Substitutions in an antibody Fv against a rhodanese-related sulfurtransferase

The target is a rhodanese-related sulfurtransferase from Flavobacteriales: MSTTITEFKHVKEYLEKEALVLDVRTEAEYNEGHVKDSLHIVLDELEYEIDQLKALQKPIITCCRSGARSQKAKDILEENGIDVINGGPWQHVESYI

The starting Fv, numbered sequentially along each chain: VH: QVQLQESGPGLVKPSETLSLTCTVSGFIEVFDEFHWVRQAPGKGLEWLGVIFVNGSTIYNTPFTSRLTISVDTSKNQFSLKLSSVTAADTAVYYCARVRAQAVDHWGQGTLVTVSS VL: EIVLTQSPDFQSVTPKEKVTITCRASQSSKKPVHWYQQKPDQSPKLLIKHTSTLESGIPSRFSGSGSGTDFTLTINSLEAEDAATYYCQQSENLRLTFGQGTKLEIK

Backbone model:
């Protein structure tokens, strides 16, 4: 089950490595509340930012509402060689900050 | 909303250095791309180069020996210097922001004329 | 190096007509094409991003399509205010390439 608690492990470890938090929710969702200083790229546009994200040379923690969109984001980024984890719901990621 | 505004001298003498500044108002993301694009009178759009928030740059090949793009993040500014100008460098110069591979914001443009 | 070639370079058009502008890439890059409108003495304005996605605030008479090397911008029922120069653009390896432009004038 891809949305189990084990898929949201390592958030603290990645934050300690100076990972960037990437929120892949809609603009409306992001504007209603998000992790402070997180990057925002709507999931459907993520494929167009891969080269830019690679150039940052930082690990990434993806987040969304429930973990489903952030899992798709993790899969896309990982296929492109980016060090990335699925952080699950953005509130889960926020709880470690 | 992001807004971009070019500033600098409108007249430059041949062989001198063209220098422009783009001031960005609004929030800048670490992955934002800031490009310079120019348009000679009656001609199309010509890409000059890009700078990233971290200061790294990529220049269009014809300009690599003459072009310098820099950023001052404390002032939300990025700058263009083009050395050894000739009349062929007369153009409207635009600063532009790219996200998701498209230019989503353009400055108003500033005409630079190279003339004696 | 990828070159974008637009067609036609110039077209004189009548209001209410359907207008199609093409953009052809010299090689397939699998990258989308973006379209801009530039009116005289103005900055370009983004119309269509990612080949077919209409930018917010742009009238629905504009549409985009294409893949591979062949891309089109369509204006269904041209209006007088659409007289402008149109540019296609691709980004590859963080570099921008623009087509040479297509100028539309009202007959």
């Amino acid at each position: 089950m891809s949305t189990t608690i084990t898929e949201f492990k390592h958030v603290k470890e990645y934050l300690e490595k100076e990972a960037l938090v990437l929120d892949v929710r809609t603009e409306a969702e992001y504007n209603e509340g998000h992790v402070k200083d997180s990057l925002h790229i709507v999931l459907d546009e993520l494929e167009y930012e891969i080269d830019q994200l690679k150039a940052l040379q930082k690990p990434i923690i993806t987040c969304c509402r429930s973990g489903a969109r952030s899992q798709k984001a993790k899969d896309i980024l990982e296929e492109n060689g980016i060090d990335v984890i699925n952080g699950g719901p953005w509130q889960h990621v926020e709880s470690y900050i | 909303q992001v807004q971009l505004q070019e500033s600098g001298p409108g007249l430059v003498k041949p062989s001198e250095t063209l220098s422009l500044t783009c001031t960005v108002s609004g929030f800048i993301e670490v992955f934002d791309e800031f490009h310079w694009v120019r348009q000679a009178p009656g001609k199309g759009l010509e890409w000059l180069g890009v700078i990233f928030v971290n200061g790294s740059t990529i220049y269009n090949t014809p300009f690599t020996s003459r072009l310098t793009i820099s950023v001052d993040t404390s002032k939300n500014q990025f700058s263009l210097k083009l050395s050894s100008v000739t009349a062929a460098d007369t153009a409207v110069y635009y600063c532009a922001r790219v996200r998701a591979q498209a230019v989503d914001h353009w400055g108003q443009g500033t005409l630079v004329t190279v003339s004696s | 190096e990828i070159v974008l070639t637009q067609s036609p370079d110039f077209q004189s058009v009548t209001p209410k007509e359907k207008v199609t502008i093409t953009c052809r890439a010299s090689q397939s890059s699998k990258k989308p094409v973006h379209w801009y409108q530039q009116k005289p003495d103005q900055s370009p304005k983004l119309l269509i991003k990612h080949t077919s996605t209409l930018e917010s605030g742009i009238p629905s008479r504009f549409s985009g399509s294409g893949s591979g090397t062949d891309f089109t911008l369509t204006i269904n029922s041209l209006e007088a205010e659409d007289a402008a120069t149109y540019y296609c653009q691709q980004s590859e390896n963080l570099r921008l390439t623009f087509g040479q432009g297509t100028k539309l004038e009202i007959k």

All structures and effects on binding here are computed predictions, not measurements.

(1) The first variant combines heavy F31S and light P32M. Heavy F31 rests against target L39, I41 and Q52, with a backbone hydrogen bond to Q52, while light P32 touches target Y48. In predicted binding, the pair is a large step backward from the starting Fv, which remains the working design. No reliable bound arrangement emerges, so contacts cannot explain the loss.

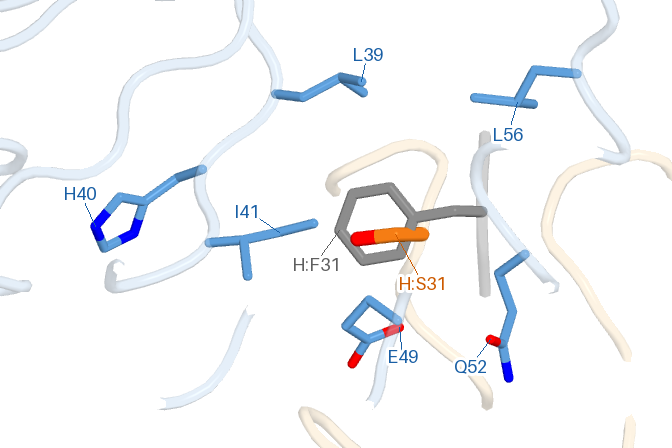
Heavy F31S, with the old side chain in gray, the new in orange, and target residues including L39, I41 and Q52 in blue. Each close-up shows one of several predicted models, with close polar atoms joined by dashes; some don't hold up in repeat predictions, and the text doesn't count them.

(2) Heavy F31S returns, now with heavy Q101M, which replaces a glutamine lying against target Y48. Should these be adopted, the target is expected to be held about equally tightly, and neither is kept. Heavy S31 retains its bond to target Q52 but loses L39 and I41, heavy M101 still meets target Y48, and the light chain gains contacts with target D51 and Q52. Since serine is tolerated here, light P32M may have caused the earlier loss, though heavy M101 could be compensating.

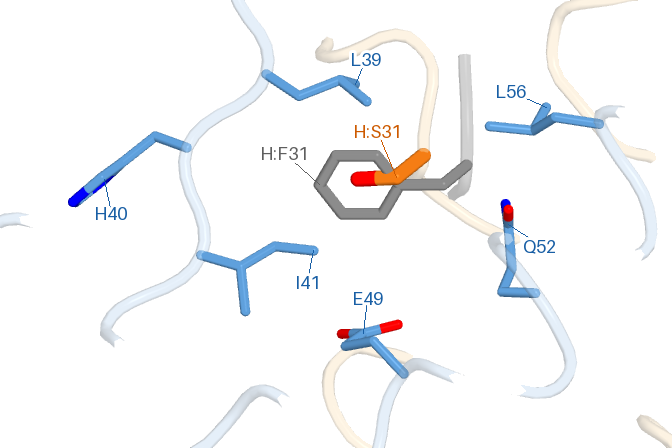
Heavy F31S beside target L39, I41 and Q52.

(3) Heavy D32E and F52V alter an aspartate that grazes target Q52 and a phenylalanine that presses against it. The modelled binder is neither tighter nor looser, so the working design stands. Heavy E32 and V52 only brush the target. New light-chain contacts with target D51 may offset those lost at L56 and E45.

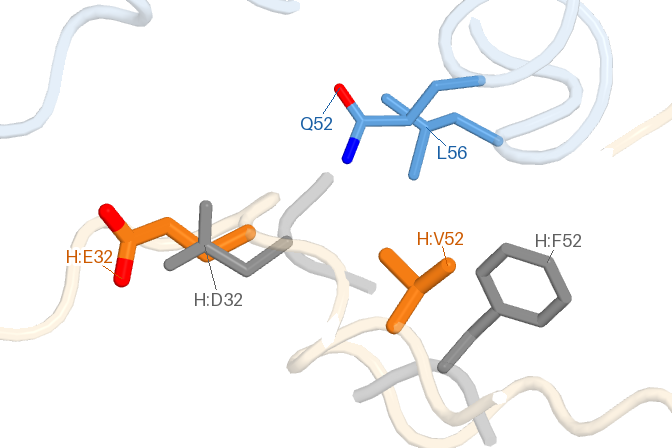
Heavy F52V and D32E near target Q52 and L56.

(4) Heavy A100V comes with light K31V. Heavy A100 sits against target Y48 and makes a backbone hydrogen bond to E49, whereas light K31 has no steady partner. Under this variant, interaction is predicted to be disfavoured, and it is dropped. The bound arrangement is uncertain, but a branched valine might crowd the space that alanine fits.

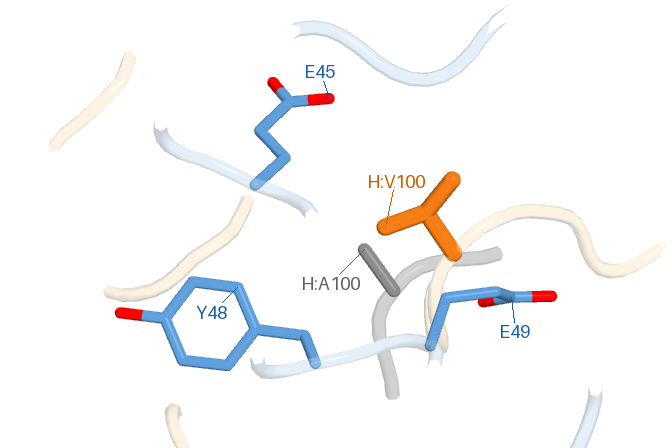
Heavy A100V with target E45, Y48 and E49.

(5) Heavy F31Q and Q101K replace the ring on target L39, I41 and Q52 and the amide on target Y48. For binding, the computed result falls far behind the working design, which stays. No dependable placement is found. Lost hydrophobic contact and added charge are both possible causes.

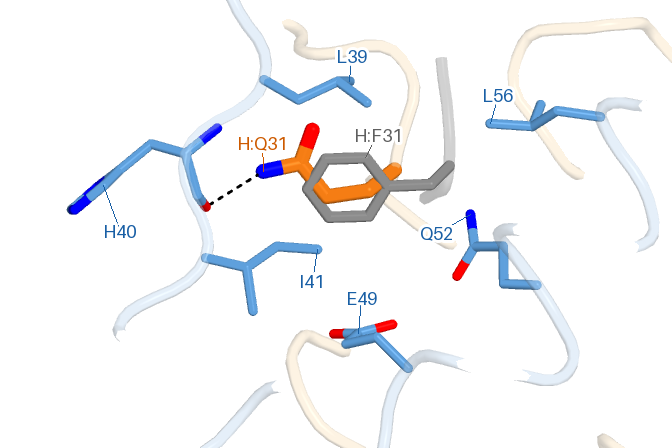
Heavy F31Q near target L39, I41 and Q52.

(6) Heavy F31W and Q101D bring a larger ring and a negative charge to those same contacts. If they were adopted, the predicted hold on the target would be much weaker, so both are discarded. The model cannot place this Fv with confidence. Tryptophan may be too bulky, or aspartate may be repelled by target E45 and E49.

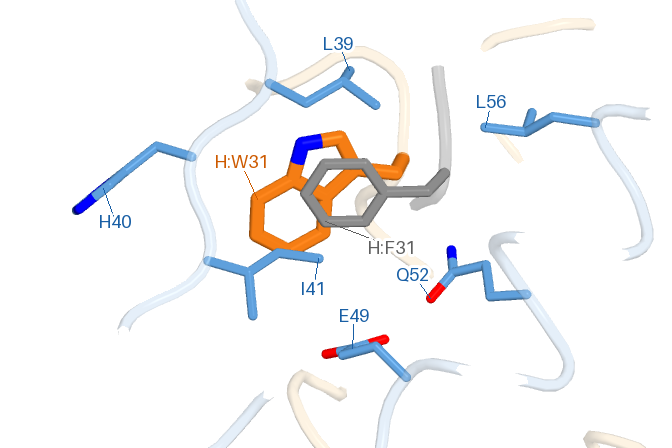
Heavy F31W near target L39, I41 and Q52.

(7) Heavy R99F and Q101R change an arginine that skims target E49 and the glutamine on target Y48. They are expected to make a far looser binder and are not retained. There is no trustworthy complex to interpret. Either charge at heavy 101 has now accompanied a large loss, though always alongside another substitution.

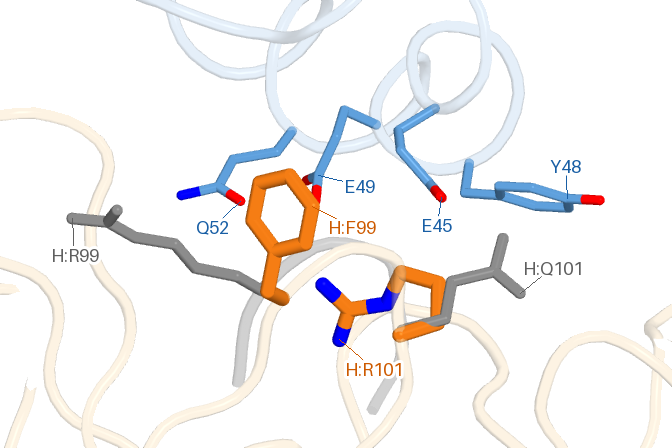
Heavy Q101R and R99F with target E45, Y48, E49 and Q52.

(8) Light K31T and R95K replace residues with no lasting target contact. Under this variant, modelled interaction is essentially unaffected, and the working design is unchanged. Neither new residue engages the target steadily, which probably explains the result.

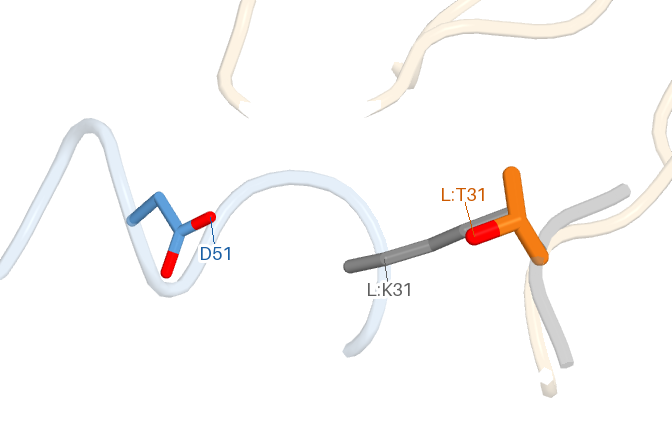
Light K31T near target D51.

(9) Heavy V30I and F31N alter the valine on target L56 and the ring on target L39, I41 and Q52. In predicted binding, this is an improvement, and it becomes the working design. Heavy I30 spans target L39 and L56, while heavy N31 touches L39. Light K31 gains a salt bridge to target D51, and heavy E33 no longer sits close to the like charge of target E49. The longer isoleucine may take over some of the ring's hydrophobic role, but the two contributions cannot be separated.

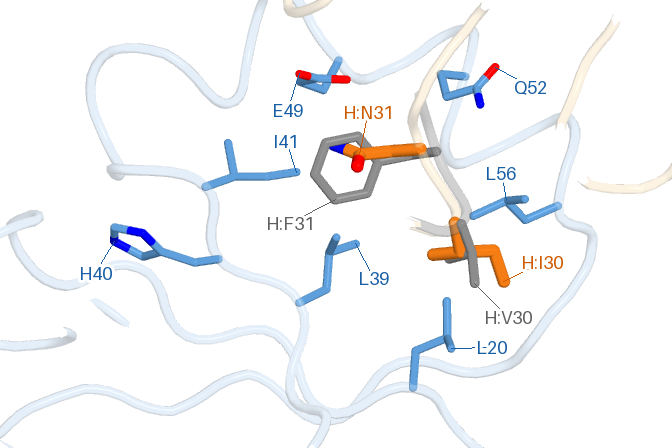
Heavy F31N and V30I with target L39, I41, Q52 and L56.

(10) Light K49N and H50Y replace a framework lysine that forms a salt bridge with target E45 and a histidine lying on target E45 and Y48. Should they be adopted, the target is expected to be held far more weakly, so the originals stay. No credible complex forms in the model. Neutral asparagine cannot supply the salt bridge, a plausible cause, although tyrosine's bulk may also matter.

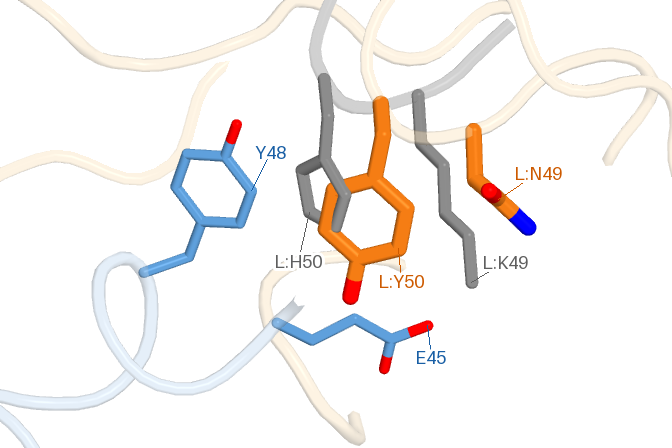
Light H50Y and K49N beside target E45 and Y48.

(11) Heavy A100R is paired with light H50V. The alanine now touches target E49 and keeps its backbone bond there, and the histidine contacts target E45 and Y48. The pair makes a much looser binder by prediction and is set aside. Heavy R100 hydrogen-bonds to target H40 and forms a salt bridge with E45, while light V50 retains only target Y48. However, the Fv shifts, separating light K49 from target E45, heavy I30 from target L56 and heavy F52 from target Q52. The new bonds apparently cannot repay these losses.

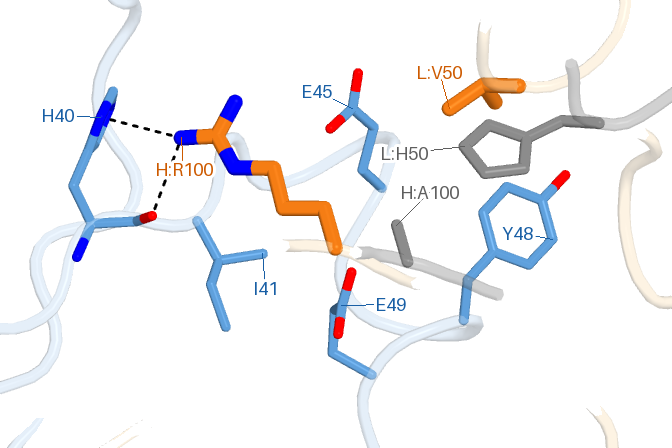
Heavy A100R and light H50V with target H40, E45, Y48 and E49.

(12) Heavy E29Q and F52L change a glutamate with no steady partner and the ring on target Q52. Under this variant, interaction is predicted to be favoured, and both substitutions join the working design. Heavy Q29 lies against target L39 and hydrogen-bonds to the H40 backbone, while heavy L52 meets target A55. Further contacts appear at target D51, Q52 and L56. Glutamine can donate a hydrogen bond where charged glutamate cannot, and leucine may suit the small nonpolar alanine, so either could contribute.

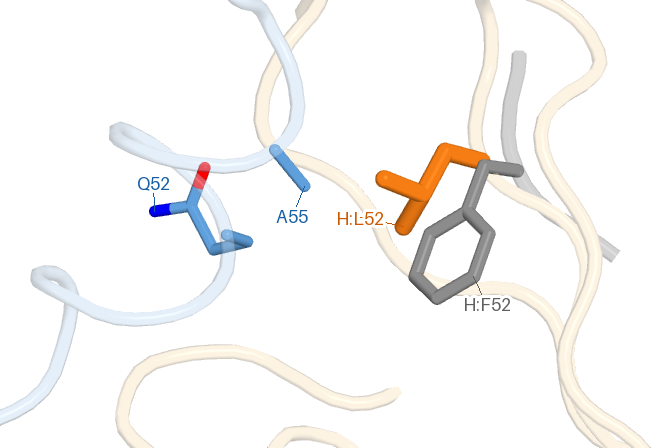
Heavy F52L beside target Q52 and A55.

(13) Heavy E33Q comes with light E92D and L94N. Heavy E33 contacts target Q52, light E92 grazes target D51, and light L94 rests on both. In computed binding, this is a step forward, and all three are carried on. Heavy Q33 adds a hydrogen bond to target Q52. Light D92 and N94 have no steady partners, and the light chain's bonds to target D51 disappear, as does the contact of heavy N54 with target L56. Meanwhile, the heavy chain gains contacts at target H40, E45 and E49. Removing a negative charge may let it settle against this acidic surface.

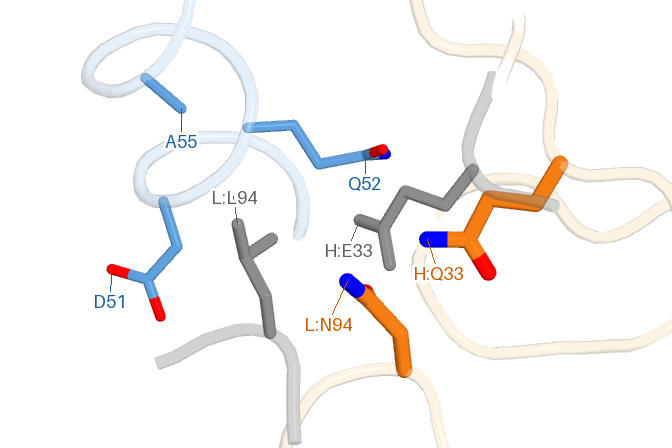
Heavy E33Q and light L94N with target D51, Q52 and A55.

(14) Heavy N31Y and V53Y introduce two tyrosines. Heavy N31 by now hydrogen-bonds to target E49 and has a backbone bond to Q52, while heavy V53 has no stable contact. If these were adopted, the modelled hold would be much weaker, so neither is kept. Heavy Y31 reaches target L39, I41, E49 and the H40 backbone but loses asparagine's bonds, and heavy Y53 meets target L56. The Fv shifts, costing heavy Q29 and A100 some packing, which suggests that the added bulk displaces it.

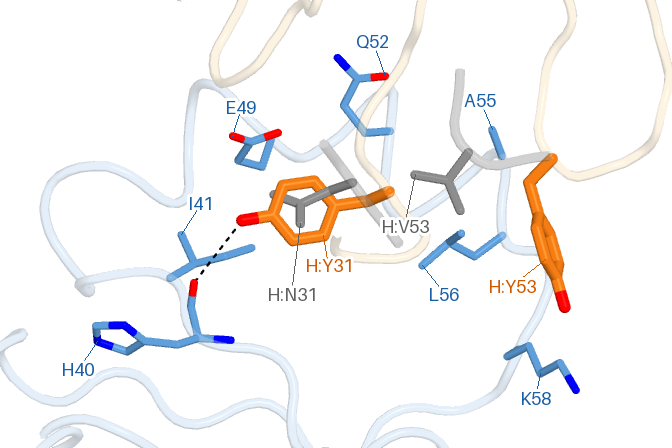
Heavy N31Y and V53Y with target H40, I41, E49, Q52 and L56.

(15) Heavy Q33H and Q101W replace the glutamines that bond to target Q52 and lean on target Y48, respectively. The predicted result is a far looser binder, and the working design stands. Both new residues preserve those interactions, and heavy W101 even adds a hydrogen bond to the backbone of target Y48. The contacts do not explain this loss.

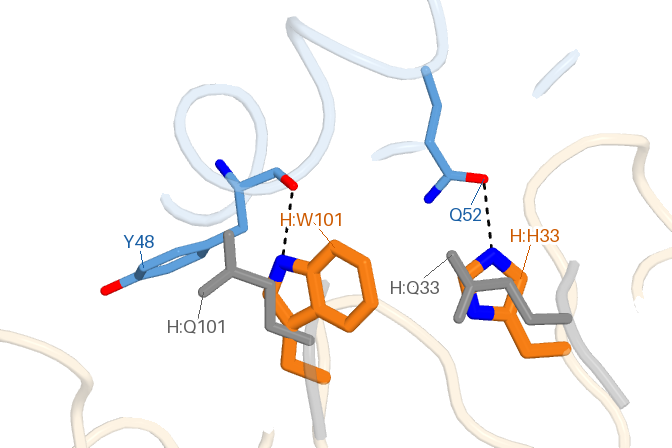
Heavy Q33H and Q101W beside target Y48 and Q52.

The best design is variant 13, predicted to bind far better than the start. It carries heavy E29Q, V30I, F31N, E33Q and F52L with light E92D and L94N: VH: QVQLQESGPGLVKPSETLSLTCTVSGFIQINDQFHWVRQAPGKGLEWLGVILVNGSTIYNTPFTSRLTISVDTSKNQFSLKLSSVTAADTAVYYCARVRAQAVDHWGQGTLVTVSS VL: EIVLTQSPDFQSVTPKEKVTITCRASQSSKKPVHWYQQKPDQSPKLLIKHTSTLESGIPSRFSGSGSGTDFTLTINSLEAEDAATYYCQQSDNNRLTFGQGTKLEIK

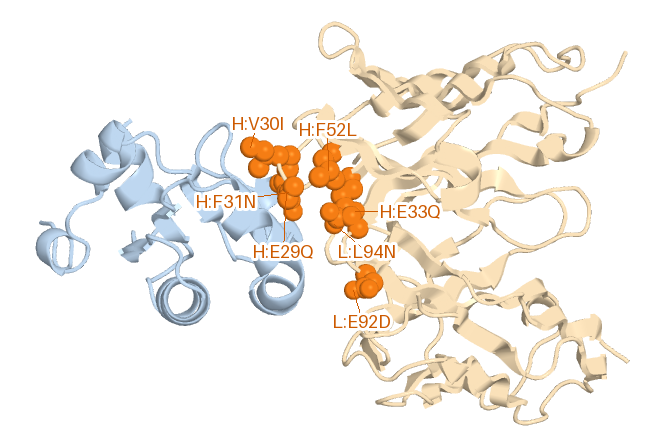
The final complex, with the target in pale blue, the binder in pale orange, and side chains that differ from the start as orange spheres.

Against this target, the predictions favour neutral amides at heavy 29, 31 and 33, hydrogen-bonding to the target's H40 backbone, E49 and Q52, with an aliphatic residue at heavy 30 covering target L39 and L56. They favour surrounding target Y48 with a small alanine at heavy 100, an uncharged, flexible side chain at heavy 101, and light P32 and H50, while a positive residue at light 49 pairs with target E45. Bonds to target D51 appear dispensable. Because substitutions came in groups, the cautions are inferences: avoid tryptophan or tyrosine at heavy 31, larger residues at heavy 100, charge or great bulk at heavy 101, and loss of the light K49 salt bridge.